Side-chain changes in a nanobody directed at a ChrR-like cupin

The target was a ChrR-like cupin domain-containing protein from unclassified Candidatus Rokubacteria, possibly a single domain of it: MIVKETARSTYLDVSQTAWERTRFPGVEVKMLYQDASGRQTSLVRMAPGARLPTHRHVGVEQSYLLEGTLVDEDGACGAGDFVWRRAGSVHEAWSPDGCVVLGIFERPNEFLDG

The starting binder was a 125-residue nanobody: QVQLVESGGGSVQAGGSLRLSCAASGQTSSIDAAGWFRQAPGKEREGVAALNIVTGKTYYADSVKGRFTVSLDNAKNTVYLQMNSLKPEDTALYYCAASNSLFVHTLPRATYNYWGQGTQVTVSA

Predicted starting complex, target first:
């Protein structure tokens, strides 16, 4: 929820911003920033066992793990650590014990599950 | 693949109403948002209204709030834009768009993967 908006800055109360369901079971998002170019910054919460099926990173995706562990075919990123994905790369990601991630996206991901 | 086909455009006098329809076909179960965009001559395409299909939340450009309503008939895979109290400034080619991206509750066009060919709306003074 926006607490204050000035000509230069927008201040959010993140705790008062609702988690929104996605079509993926156990995956919820909280949008913090987005613009007309498609850049997005969000919190992503994954329940234990939740998965993000195969998707393409259309732009660079940067992820800071706030809690838990995010896993893909190449490895794992735990709380307090950082991982980024090259534009054009494709993977599946999951969280065995659940996680909360701050995600910074140059462009929205393209899911290939259709 | 998802295909989107708009209908319902036409000419109307200021103050009038029109209802646009956007029928979706193909692999529609992977779509989690739909939106309406418009482009007037000499202007950039702008987001008008959007619907998050998962949550049911709707979003509107300031210029159309209170006048336009977006809705979904899930059984028909059809998204509607009800346009009331139309103004000459609403004259534009209106496009339907849809997204299979996770982060979809916004008006930016970059969020949307699928686009219709557009339907013309003309509002005379």
């Amino acid at each position: 929820m926006i607490v204050k908006e000035t000509a230069r800055s927008t201040y959010l109360d993140v705790s008062q911003t609702a988690w929104e369901r996605t079509r993926f079971p156990g995956v919820e998002v909280k949008m913090l920033y987005q613009d007309a170019s498609g850049r997005q910054t969000s919190l992503v919460r994954m329940a234990p066992g939740a998965r993000l099926p195969t998707h393409r990173h259309v732009g660079v995706e940067q992820s800071y793990l706030l809690e838990g562990t995010l896993v893909d075919e190449d490895g794992a990123c735990g709380a307090g650590d950082f991982v980024w994905r090259r534009a054009g790369s494709v993977h599946e990601a999951w969280s065995p014990d659940g996680c909360v991630v701050l995600g910074i996206f140059e462009r929205p991901n393209e899911f290939l599950d259709g | 693949q998802v295909q989107l086909v708009e209908s319902g455009g036409g000419s109307v006098q200021a103050g009038g109403s029109l209802r646009l329809s956007c029928a979706a076909s193909g692999q529609t179960s992977s779509i989690d948002a739909a939106g309406w965009f418009r482009q007037a001559p000499g202007k950039e395409r702008e987001g008008v209204a959007a619907l998050n299909i998962v949550t049911g939340k709707t979003y509107y450009a300031d210029s159309v709030k209170g006048r336009f309503t977006v809705s979904l008939d899930n059984a028909k895979n059809t998204v509607y834009l009800q346009m009331n109290s139309l103004k000459p400034e609403d004259t534009a080619l209106y496009y339907c768009a849809a997204s299979n991206s996770l982060f979809v509750h916004t008006l930016p066009r970059a969020t949307y993967n699928y686009w219709g060919q557009g339907t013309q709306v003309t509002v005379s003074a």

Residues were numbered sequentially along each chain, without an antibody scheme. All structures and binding effects were computed, and none was tested experimentally.

The site comprised the target's Glu20–Phe24 loop, strand residues including Val29, Met31, Gln34 and Gln40, the loop around Ala36, and the stretch from Phe105 to Gly114. The nanobody's CDR1 and CDR2 lay mainly against the first loop, while CDR3 reached across the site. Each mutant was compared with the parent sequence, meaning the best design up to that point. All changes were in the nanobody.

Asn100Gln/Thr106Ser, both in CDR3, was predicted to destabilize the complex. Asn100 had hydrogen-bonded to target Arg23 and to the backbone of target Phe111, while Thr106 had packed against and hydrogen-bonded to target Gln34. The mutant could not be placed reliably. A longer amide might have upset the bonding geometry, or a missing methyl loosened the packing, but the effects were inseparable.

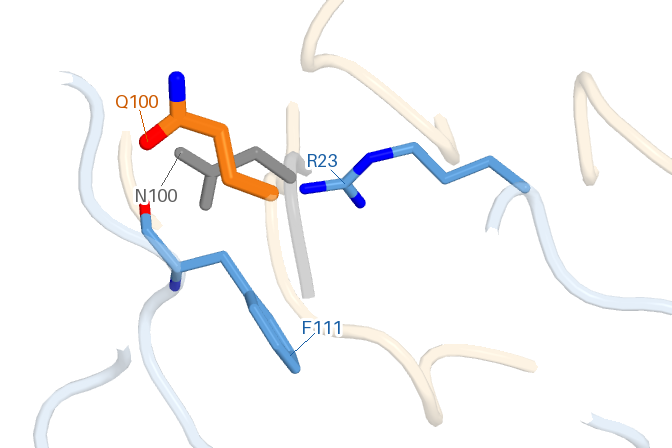
Asn100Gln is shown with the old side chain in gray, the new in orange, and target Arg23 and Phe111 in blue. These views use one predicted model apiece and draw its polar contacts as dashes; the text goes by what most predictions agree on, which may be fewer bonds.

Thr55Val/His105Arg was predicted to destabilize the complex severely. Thr55 in CDR2 had only grazed target Glu20 and Arg21, whereas His105 in CDR3 had rested on target Met31. No dependable binding arrangement emerged. A long, charged arginine might suit that nonpolar contact poorly, although removing the threonine hydroxyl could also have mattered.

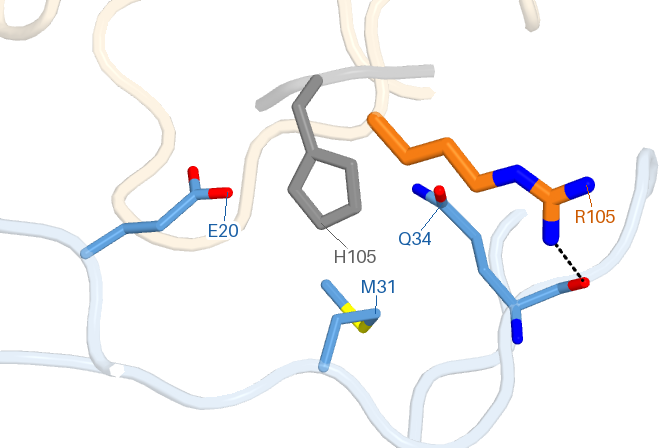
His105Arg is shown with target Glu20, Met31 and Gln34.

Leu102Tyr in CDR3 left predicted stability about the same, so leucine was kept. Both side chains packed against target Thr22, Phe24, Val29 and Phe111. This largely hydrophobic patch apparently had room for an aromatic ring without rewarding it.

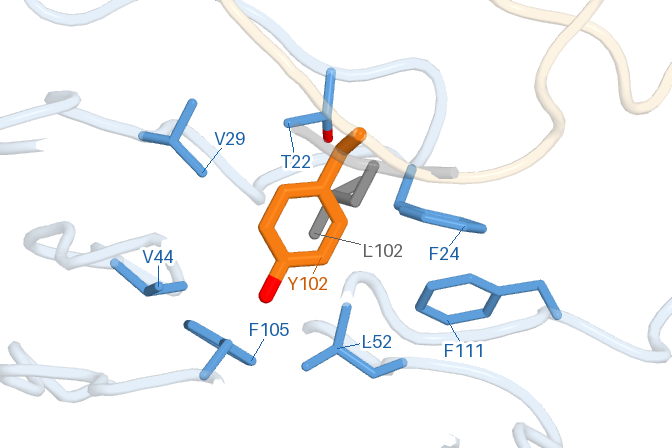
Leu102Tyr is shown with nearby target residues, including Thr22, Phe24, Val29 and Phe111.

With Val54Asp in CDR2, the complex was predicted to be much less stable. Valine had lain along target Arg21, Thr22 and Arg23, with a backbone hydrogen bond to Arg21. The mutant's position was uncertain. Two nearby arginines might seem to invite an acid, but valine probably used their nonpolar stems, where a carboxylate would be costly to bury.

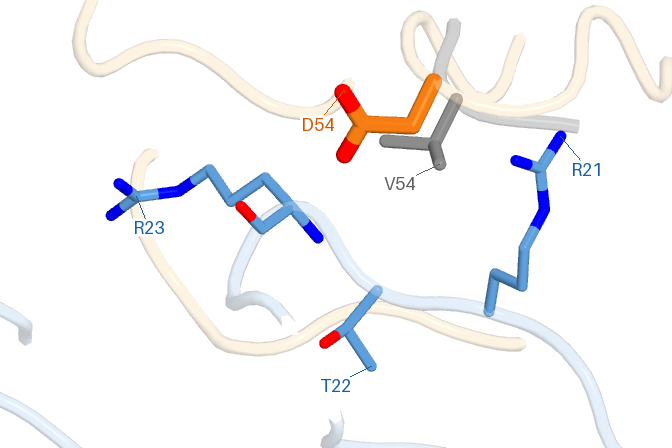
Val54Asp is shown with target Arg21, Thr22 and Arg23.

Thr106Gly had little predicted effect and was not retained. Glycine lost threonine's packing and hydrogen bond with target Gln34, but the nanobody's His105 gained a backbone hydrogen bond to that residue. The neighbor may have compensated, suggesting that the threonine side chain was dispensable.

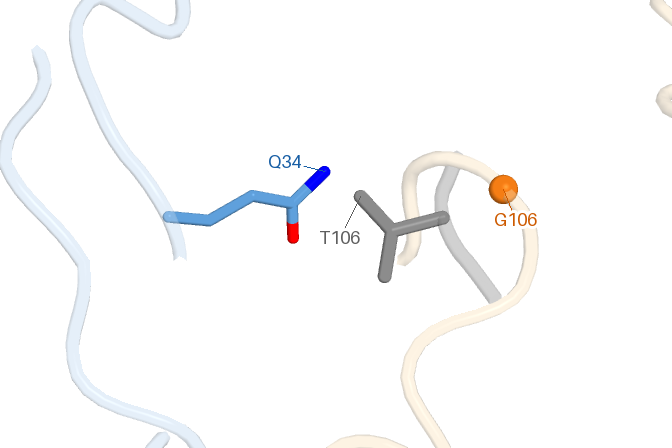
Thr106Gly is shown with target Gln34.

For Asn52Leu/Ser101Leu, the prediction was a destabilized complex. Asn52 in CDR2 had been at the fringe of target Glu20, and Ser101 in CDR3 had hydrogen-bonded to the backbone of target Asn109. The model gave no trustworthy placement. Leucine's side chain cannot form such a bond, a plausible cost, though neither change was tried alone.

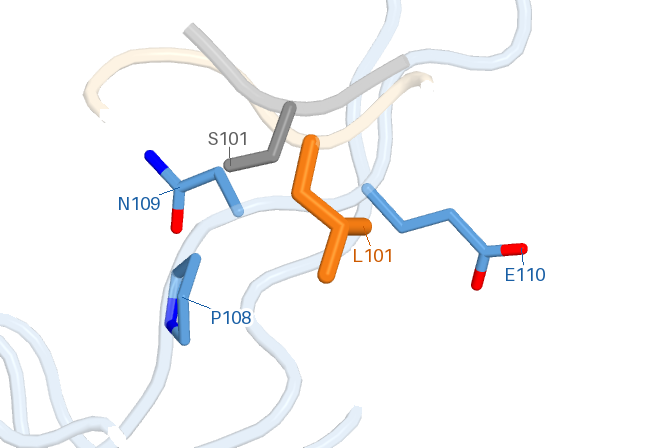
Ser101Leu is shown with target Pro108, Asn109 and Glu110.

Asn100Asp was also predicted to destabilize the complex. Asparagine's bonds to target Arg23 and Phe111 could not be followed into the mutant, whose orientation was unresolved. Aspartate has nearly the same shape but lacks the amide's hydrogen-bond donor. Together with the earlier glutamine mutant, this suggested a need for both the amide and its short reach.

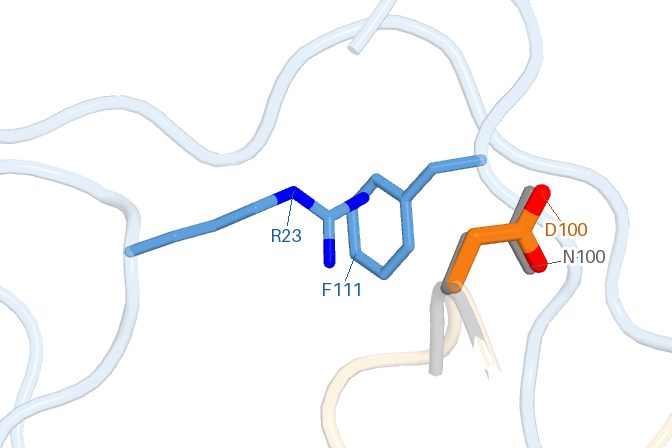
Asn100Asp is shown with target Arg23 and Phe111.

Val54Gly brought a large predicted destabilization and no well-defined complex. Glycine could in principle still make the backbone bond to target Arg21, so the likelier causes were lost packing along target Arg21–Arg23 and a more flexible CDR2.

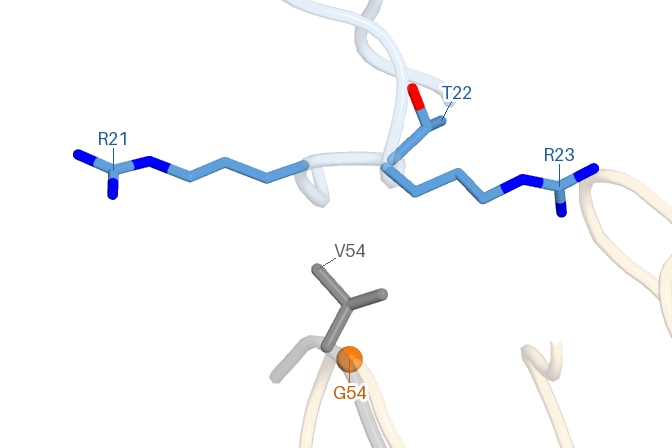
Val54Gly is shown with target Arg21, Thr22 and Arg23.

Pro108Ser in CDR3 was predicted to be roughly neutral and was set aside. Proline had packed on target Ala36, whereas serine hydrogen-bonded to that residue's backbone. The nanobody's His105 also lost its contact with target Met31. The new bond seemed only to balance the packing given up.

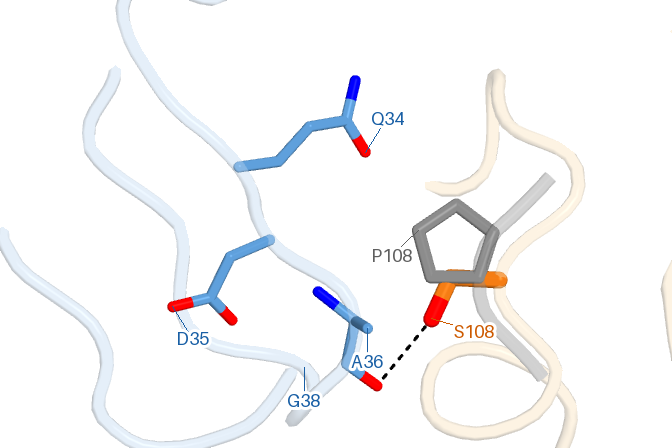
Pro108Ser is shown with target Gln34, Asp35, Ala36 and Gly38.

Val54Ala/Ala110Leu was predicted to destabilize the complex greatly. Ala110 in CDR3 had sat just within reach of target Ala36, Ser37, Gly38 and Pro108, and the mutant's contacts could not be established. Alanine at 54 probably covered too little of target Arg21–Arg23, in line with the glycine result, but leucine at 110 might also have crowded the interface.

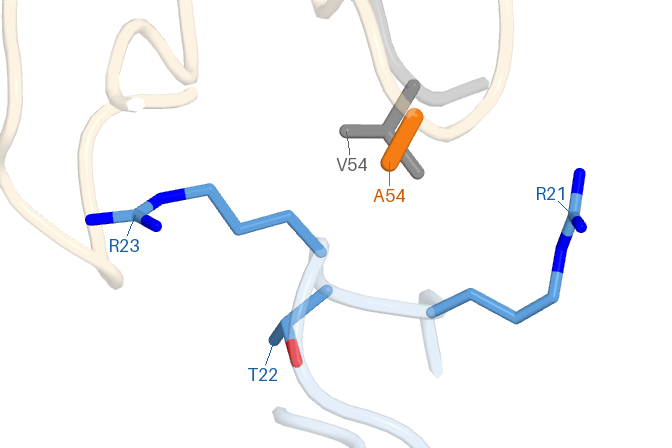
Val54Ala is shown with target Arg21, Thr22 and Arg23.

Val54Ile made essentially no difference to predicted stability, and valine stayed. Isoleucine preserved the backbone bond to target Arg21 and the packing along Arg21–Arg23, although the nanobody's His105 again lost target Met31. Both side chains are nonpolar and beta-branched, which appeared to suit this surface.

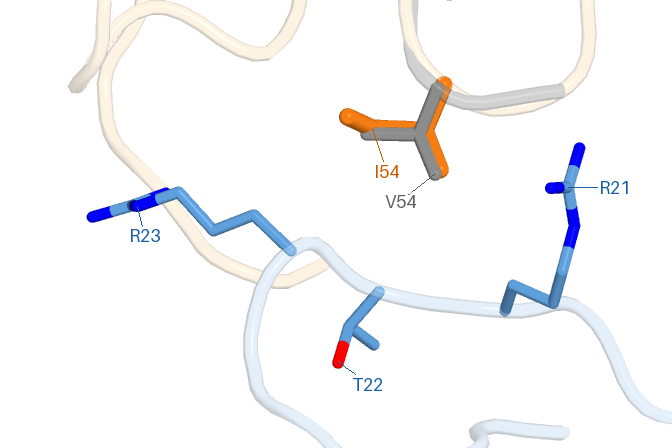
Val54Ile is shown with target Arg21, Thr22 and Arg23.

Lys57Arg/Ala110Trp was predicted to leave the complex far less stable. Lys57 in CDR2 had formed a salt bridge with target Glu20, and the mutant could not be located with confidence. Arginine kept the charge, making the bulky tryptophan beside target Ala36–Gly38 the more obvious suspect, though the pairing left this unproven.

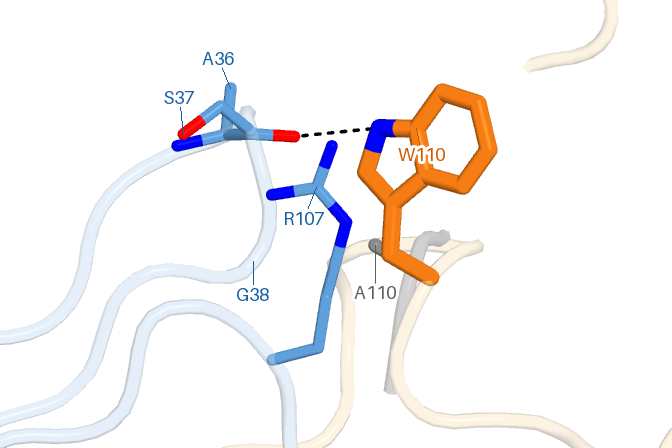
Ala110Trp is shown with target Ala36, Ser37, Gly38 and Arg107.

Strong destabilization was predicted for Val54Trp/Asn100Gln. Both replaced residues had contacted target Arg23, and no reliable arrangement was found without them. Tryptophan may have been too large to lie where valine had, but Asn100Gln had already appeared in an unfavorable mutant and could have contributed.

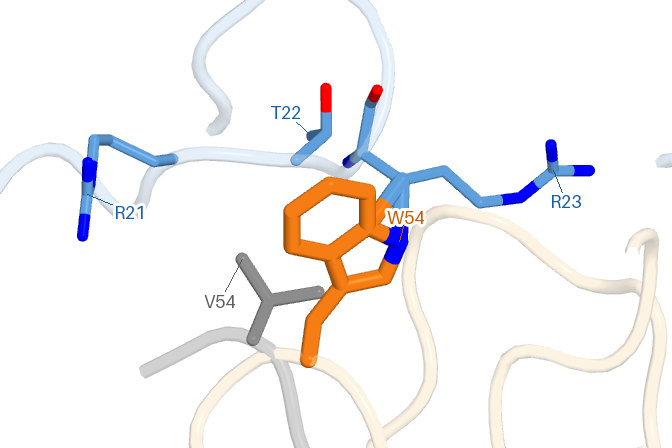
Val54Trp is shown with target Arg21, Thr22 and Arg23.

Ser30Asp/Val54Tyr was predicted to destabilize the complex sharply. Ser30 in CDR1 had only brushed target Arg23 and Gly114, and the mutant's binding mode remained unclear. Tyrosine, like tryptophan, might have overfilled valine's place against target Arg21–Arg23, although the added charge at 30 could not be ruled out.

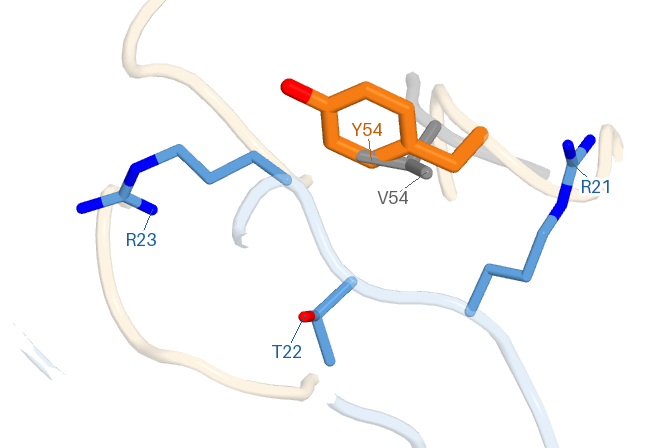
Val54Tyr is shown with target Arg21, Thr22 and Arg23.

Leu102Met was predicted to stabilize the complex and became the parent sequence. Methionine kept leucine's contacts with target Thr22, Phe24 and Phe111, and reached target Leu52 in place of Val29. The nanobody's His105 no longer packed on target Met31. The flexible, unbranched side chain may have settled into the hydrophobic patch more comfortably than leucine or tyrosine.

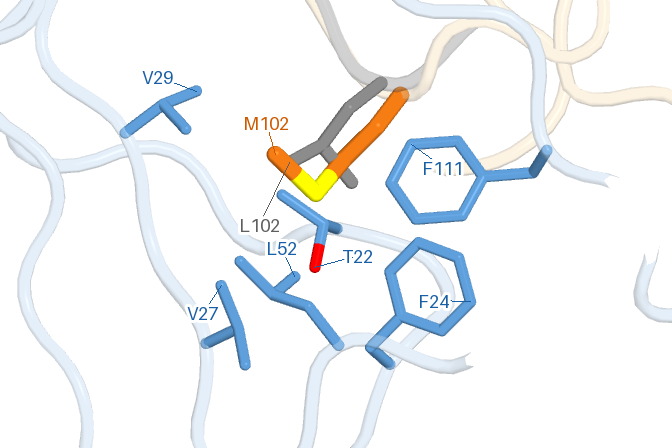
Leu102Met is shown with nearby target residues, including Phe24, Val29, Leu52 and Phe111.

Met102Ile/Pro108Ile was predicted to stabilize the complex further, and both changes were kept. Ile102 held target Thr22, Phe24 and Phe111 but gave up Leu52, so that contact was apparently not essential. In the methionine parent, the nanobody's Pro108 had only skimmed target Asp35 and Ala36, whereas Ile108 packed against both and against Gln34. This broader packing offered a plausible explanation, but neither change could be credited separately.

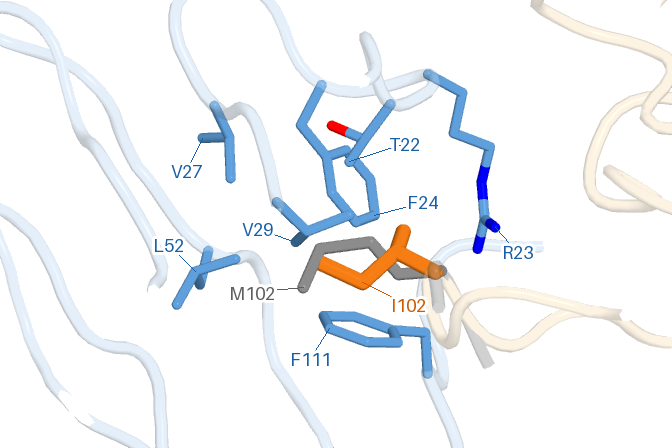
Met102Ile is shown with nearby target residues, including Thr22, Phe24, Leu52 and Phe111.

The best design overall carried Leu102Ile/Pro108Ile relative to the start and was predicted to form a much more stable complex, with moderate confidence in the modeled interface: QVQLVESGGGSVQAGGSLRLSCAASGQTSSIDAAGWFRQAPGKEREGVAALNIVTGKTYYADSVKGRFTVSLDNAKNTVYLQMNSLKPEDTALYYCAASNSIFVHTLIRATYNYWGQGTQVTVSA

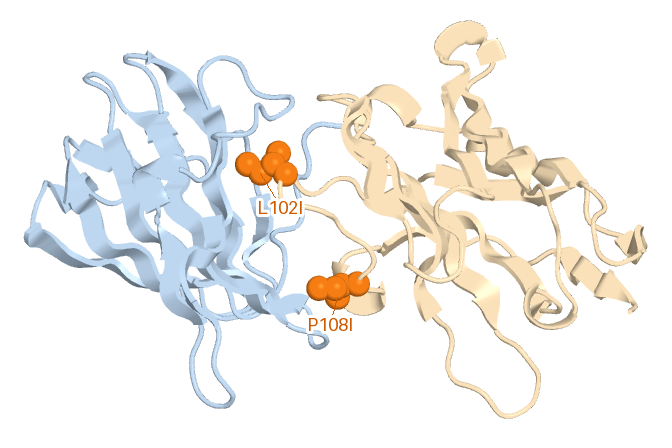
The whole final complex is shown with the target in pale blue, the nanobody in pale orange, and side chains differing from the start as orange spheres.

For this target, the predictions favored a binder with valine or isoleucine at 54 against target Arg21–Arg23, asparagine at 100 bonding to target Arg23 and Phe111, and a nonpolar side chain at 102 against target Thr22, Phe24 and Phe111. Methionine served well there, and isoleucine at 102 did best when paired with isoleucine at 108 along target Gln34–Ala36. Position 106 tolerated losing its side chain.

The best model also kept salt bridges from the nanobody's Asp32 and Lys57 to target Arg23 and Glu20, respectively, and the bond from Ser101 to target Asn109. Its Phe103 packed on target Gln40, Phe105, Arg107 and Pro108, and its Val104 on target Met31. None of these positions was varied alone.

The predictions argued most clearly against aspartate or glycine at 54 and aspartate at 100. On the weaker evidence of paired changes, they also disfavored alanine or aromatics at 54, glutamine at 100, leucine at 101, arginine at 105 and bulky side chains at 110.